Mutating a minibinder against an Acidobacteriota transcriptional regulator

The target is a transcriptional regulator from Acidobacteriota.

Target sequence: MLHAIADPTRRRILQALKEKGACSIGKEVGLCACDIEQRVRLSQPTISHHMAILNKAGLVEARKQGQWMWYRRNEAALHELARNLRDEL

Starting binder sequence: MKESKFALIIELYLIMGDDEEAEEEGIYVIKAYLKHMRKNGKSREEAYEYLKSVVDEEDRELLKRMFKRALS

All structures and outcomes here are computed predictions, and none has been tested at the bench.

1. With the starting design as the current lead, would L8Y/I15V tighten or loosen the grip on the target? Result: Loosen it greatly, by prediction. In the lead, binder L8 rests against target I5 and R11, and binder I15 against target R11 and L14. The variant cannot be placed reliably on the target, so its contacts offer no explanation and neither mutation can be blamed alone.

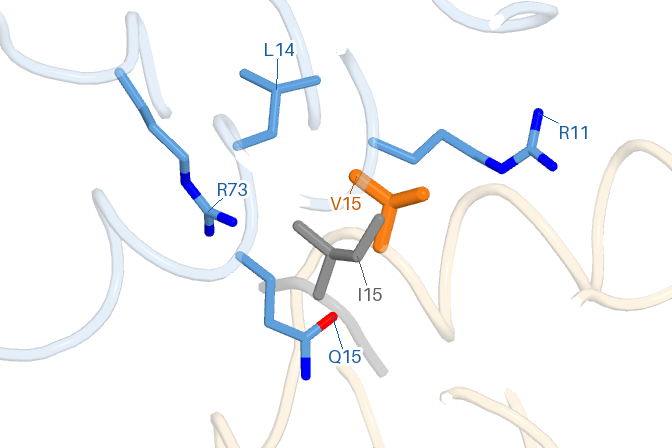
Binder mutation I15V, with the old side chain in gray, the new one in orange and target R11, L14, Q15 and R73 in blue. Dashes in these pictures mark polar contacts in a single prediction; only those that persist from model to model count as bonds in the text.

2. Would the E11D/I15V variant hurt the binder's grip? Result: Yes, it is predicted to weaken binding. Each mutation removes one carbon from a side chain in the binder's first helix. D11 keeps the salt bridge to target R11, while V15 still meets target R11 and L14 and keeps a backbone hydrogen bond to target R73. Shorter side chains may fit less snugly, but the unchanged partners leave the loss unexplained.

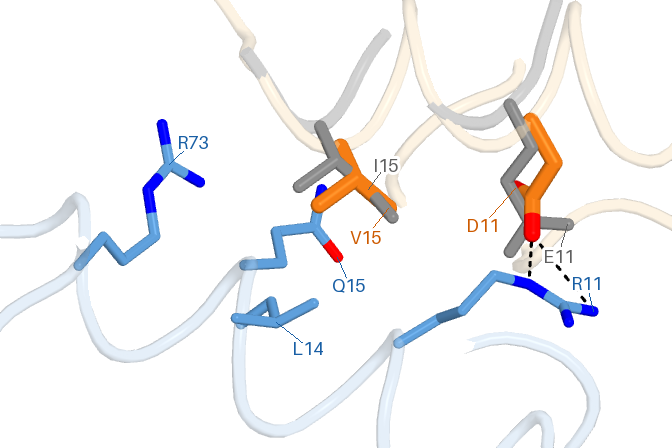
Binder mutations E11D/I15V beside target R11, L14, Q15 and R73.

3. Can I order D19A/D56Q without worrying about losing binding? Result: Yes, binding is predicted to improve. Both positions lie in binder loops. A19 gives up a hydrogen bond to target H79, which binder E25 now leans against. Where D56 only grazes target R12, Q56 lies against target R12 and Q15 and hydrogen bonds to the backbone of target R11. Its longer, neutral side chain may help, though the two mutations are not tested separately. This variant becomes the current lead.

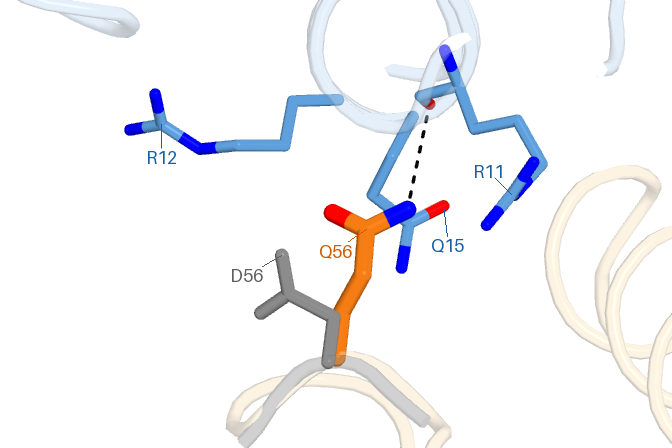
Binder mutation D56Q beside target R11, R12 and Q15.

4. What does I15V/G17A do to the binder's affinity? Result: Lowers the predicted affinity sharply. Binder V15 keeps target L14 and adds a backbone hydrogen bond to target K18, but loses its packing with target R11 and Q15. In the adjoining binder loop, G17 brushes target K18, whereas A17 has no lasting contact. Every variant carrying I15V so far fares poorly, suggesting that isoleucine fills this site better, although I15V never appears alone.

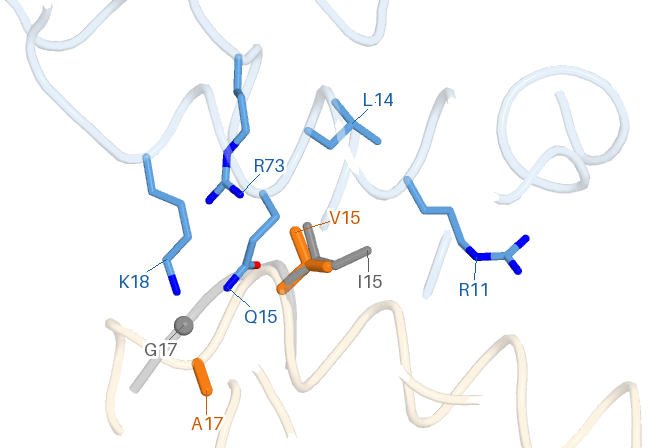
Binder mutations I15V/G17A beside target R11, L14, Q15, K18 and R73.

5. Verdict on M16D/E58N? Result: Detrimental to predicted binding. Binder M16, at the end of the first helix, nestles against target L78 and H79. D16 hydrogen bonds to H79 but loses L78 and brings a negative charge near target E75, plausibly trading nonpolar contact for repulsion. In the binder's fourth helix, N58 retains little of the contact that E58 makes with target Q15.

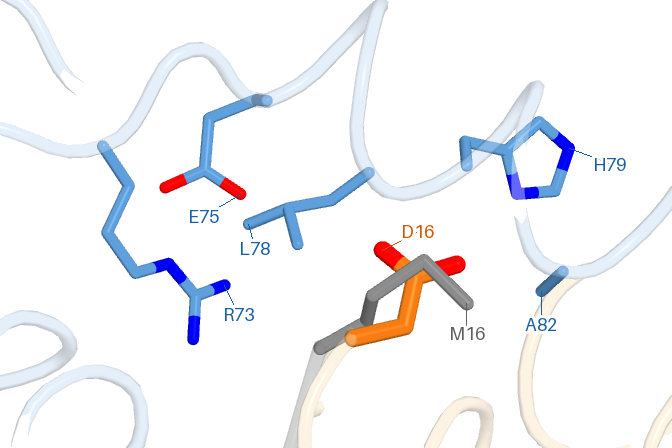
Binder mutation M16D beside target E75, L78 and H79.

6. Which direction does binding move with A22Y/D59N? Result: Upward, in the prediction. In the binder's second helix, A22 has no stable partner, but the larger Y22 reaches target H79. In the fourth helix, N59 sheds a negative charge while preserving the hydrogen bond to target Q15. The added ring contact, the charge change or both could be responsible. This variant becomes the current lead.

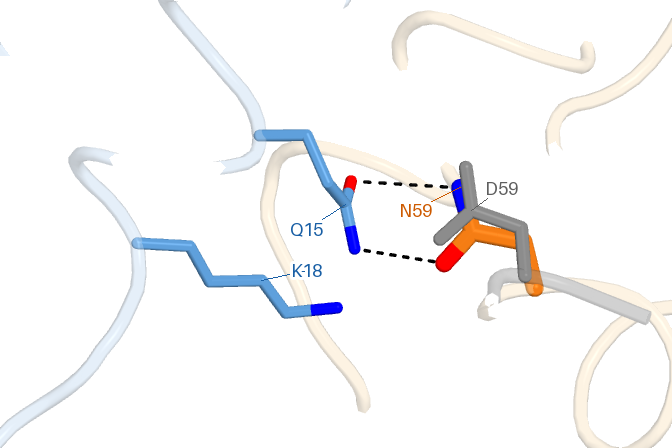
Binder mutation D59N beside target Q15 and K18.

7. Would L14W/Y22F tighten or loosen the grip? Result: Loosen it substantially, as modelled. Binder W14 keeps the backbone hydrogen bond to target K18, and binder F22 still touches target H79 without the hydroxyl. Other contacts shift both ways, with binder L8, for example, exchanging target I5 for A6. These changes do not clearly explain so large a drop.

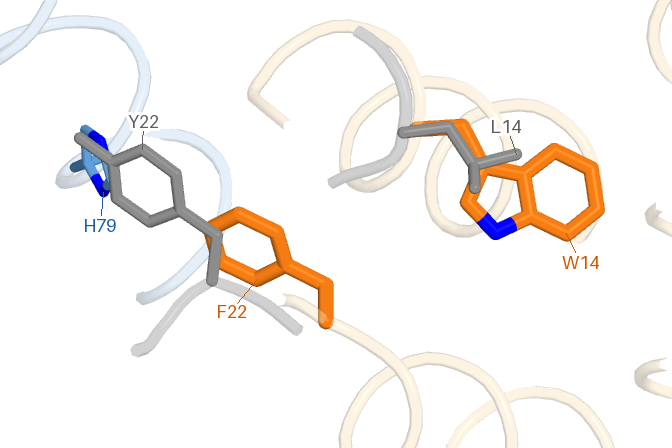
Binder mutations L14W/Y22F, shown with target H79.

8. Would the L12W/I15M variant hurt the binder's grip? Result: Yes, predicted binding weakens severely. Binder L12 sits in a nonpolar patch formed by target I5, L81 and A82, while binder I15, a helical turn away, covers target R11 and L14. No dependable bound arrangement emerges for the variant. Tryptophan may be too bulky for the patch, but the methionine could contribute too.

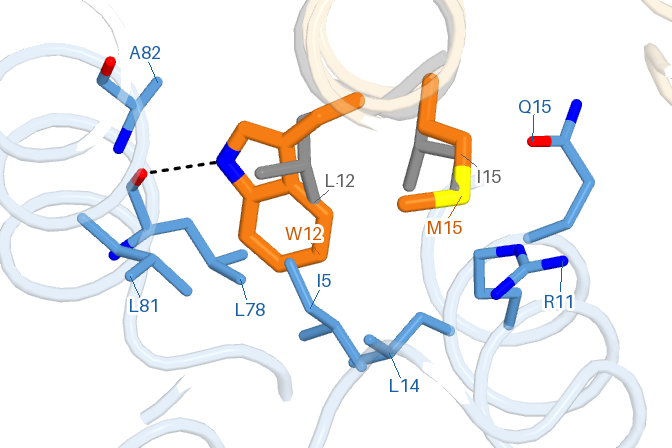
Binder mutations L12W/I15M beside target I5, R11, L14, L81 and A82.

9. Can I order F6W/Q56S without worrying about losing binding? Result: No, binding is expected to drop. In the binder's first helix, W6 touches target L89 just as F6 does. Binder S56, however, loses the glutamine's contacts with target R12 and Q15 and its hydrogen bond to the backbone of target R11. Serine is probably too short to span the gap, though F6W may share the blame.

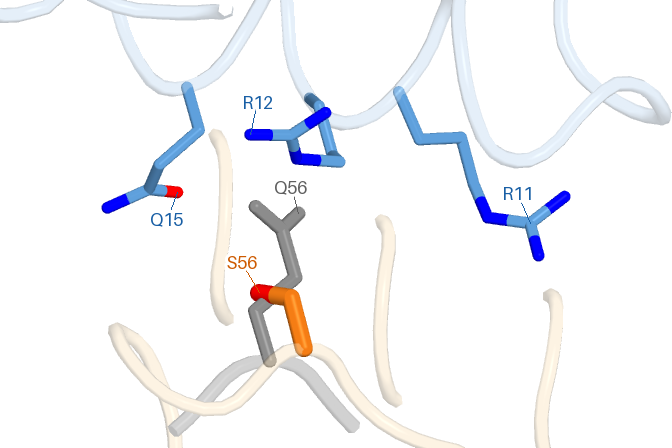
Binder mutation Q56S beside target R11, R12 and Q15.

10. What does L8F/E25M do to the binder's affinity? Result: Lowers the computed affinity a great deal. Binder F8 keeps target I5 and R11 but loses L2. In the binder's second helix, E25 forms a hydrogen bond with target H79 and a salt bridge with target R83. Uncharged M25 makes neither and lies against target R86 instead. Losing those polar links is a plausible cause, though it cannot be separated from L8F.

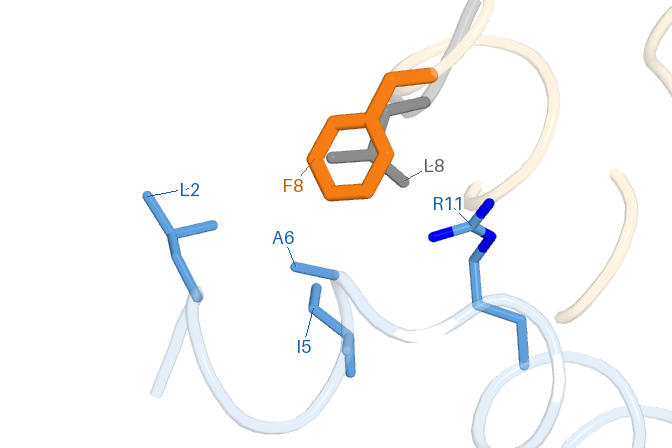
Binder mutation L8F beside target L2, I5, A6 and R11.

11. Verdict on F6L/Y13A? Result: Strongly detrimental, by prediction. Both mutations remove aromatic rings from the binder's first helix. L6 hardly reaches target L89, the partner of F6, and A13 loses the tyrosine's contact with target A82. The salt bridge from binder E21 to target R83 also disappears. The smaller side chains probably leave this end of the target poorly covered.

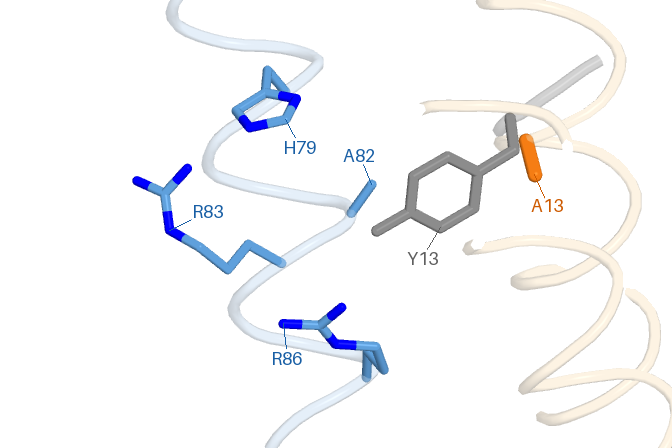
Binder mutation Y13A beside target H79, A82, R83 and R86.

12. Which direction does binding move with M16L/Q56L? Result: Predicted binding moves upward. Binder L16 keeps target L78 and H79, though not the backbone hydrogen bond to target R73. Binder L56 forfeits the glutamine's hydrogen bond but lies along target R11, R12 and Q15, and binder V54 gains a backbone hydrogen bond to R11. Leucine may suit the carbon-rich stems of these polar target residues, although either mutation could supply the gain. This variant becomes the current lead.

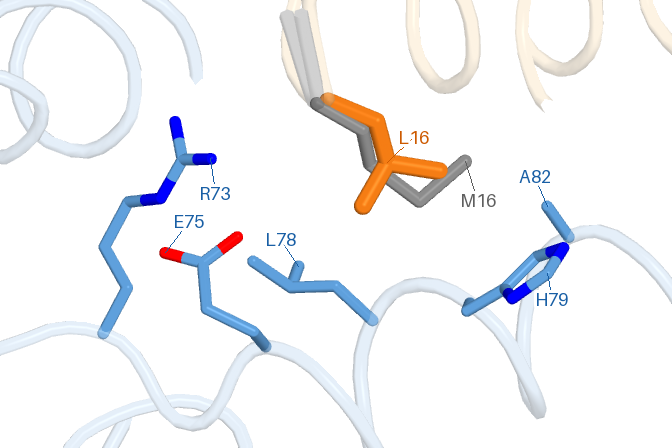
Binder mutation M16L beside target R73, L78 and H79.

13. Would L8I/L16Q tighten or loosen the grip? Result: Loosen it markedly, in the prediction. Binder I8 keeps target L2 and A6 but exchanges R11 for I5. Binder Q16 still meets target L78 and H79 and adds a hydrogen bond to the H79 backbone. As with M16D, a polar group may cost more here than its hydrogen bond repays. The altered branching at binder position 8 could also matter.

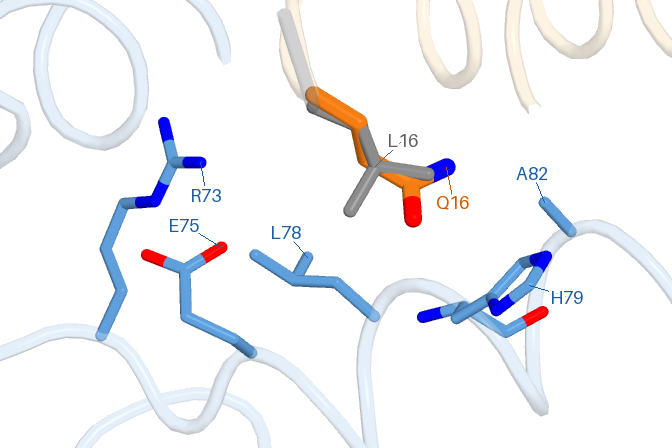
Binder mutation L16Q beside target E75, L78 and H79.

14. Would the L12A/L56K variant hurt the binder's grip? Result: Yes, binding is predicted to be far weaker. The variant has no trustworthy placement, so any reason must be inferred from the lead. Alanine at binder position 12 would underfill the patch at target I5, L81 and A82, while lysine at 56 would put a positive charge beside target R11 and R12.

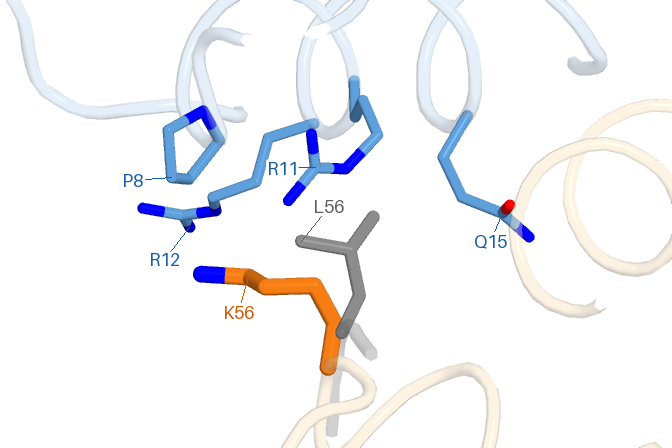
Binder mutation L56K beside target P8, R11, R12 and Q15.

15. Can I order E11K/Y28F without worrying about losing binding? Result: No, predicted binding falls. Binder K11 still touches target R11, but the glutamate's salt bridge gives way to two neighboring positive charges. In the binder's second helix, F28 preserves the tyrosine's contact with target R86. The charge reversal therefore looks the likelier cause, though it is not tested alone.

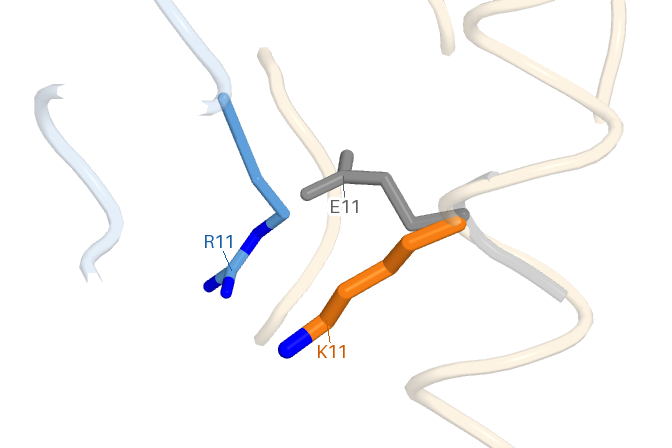
Binder mutation E11K beside target R11.

16. What does L8Y/I9L do to the binder's affinity? Result: Nothing meaningful; predicted affinity holds steady, and the current lead stays. Binder Y8 retains target L2, A6 and R11. Binder L9 keeps target L85 and trades L89 for A82 and R86. Tyrosine can apparently fit at position 8 in this setting, so the poor showings of L8Y/I15V and L8F/E25M do not rule out rings there.

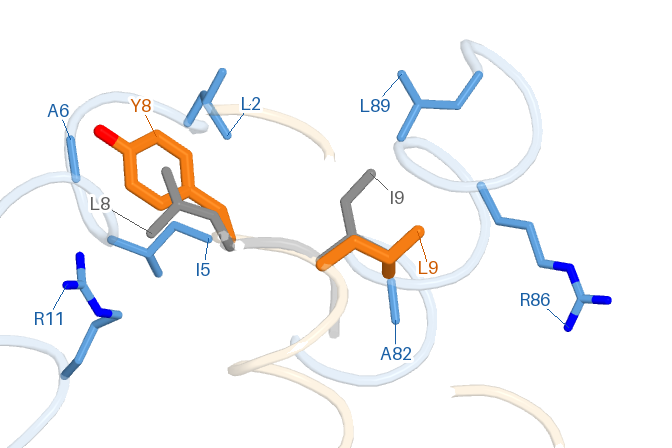
Binder mutations L8Y/I9L beside target L2, A6, R11, A82, R86 and L89.

The best design overall is variant 12, which carries M16L/D19A/A22Y/D56L/D59N relative to the start. It is predicted to bind far better than the starting design, and its interface is modelled with confidence.

Final binder sequence: MKESKFALIIELYLILGDAEEYEEEGIYVIKAYLKHMRKNGKSREEAYEYLKSVVLEENRELLKRMFKRALS

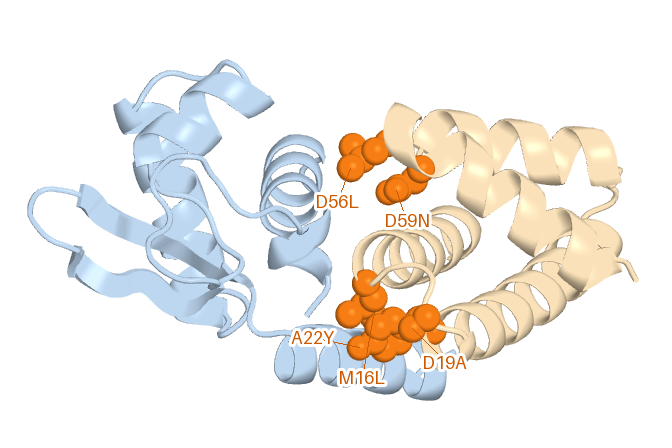
The final complex, with the target in pale blue, the binder in pale orange and side chains that differ from the start as orange spheres.

For this target, the predictions favor a largely nonpolar face on the binder's first helix: leucine at 12 and 16, isoleucine at 15, and aromatic rings at 6 and 13. Binder positions 8 and 9 accept either L8 with I9 or Y8 with L9. Around that face, they favor glutamates at 11 and 25 opposite target R11 and R83, tyrosine at 22 against target H79, leucine at 56 along target R11, R12 and Q15, and uncharged residues at 19 and 59.

Because the mutations come in pairs, these individual preferences remain inferences. The predictions argue against a much larger or smaller side chain at binder position 12, valine at 15, polar groups at 16, a short side chain at 56, and positive charges at 11 or 56, which face the target's arginines.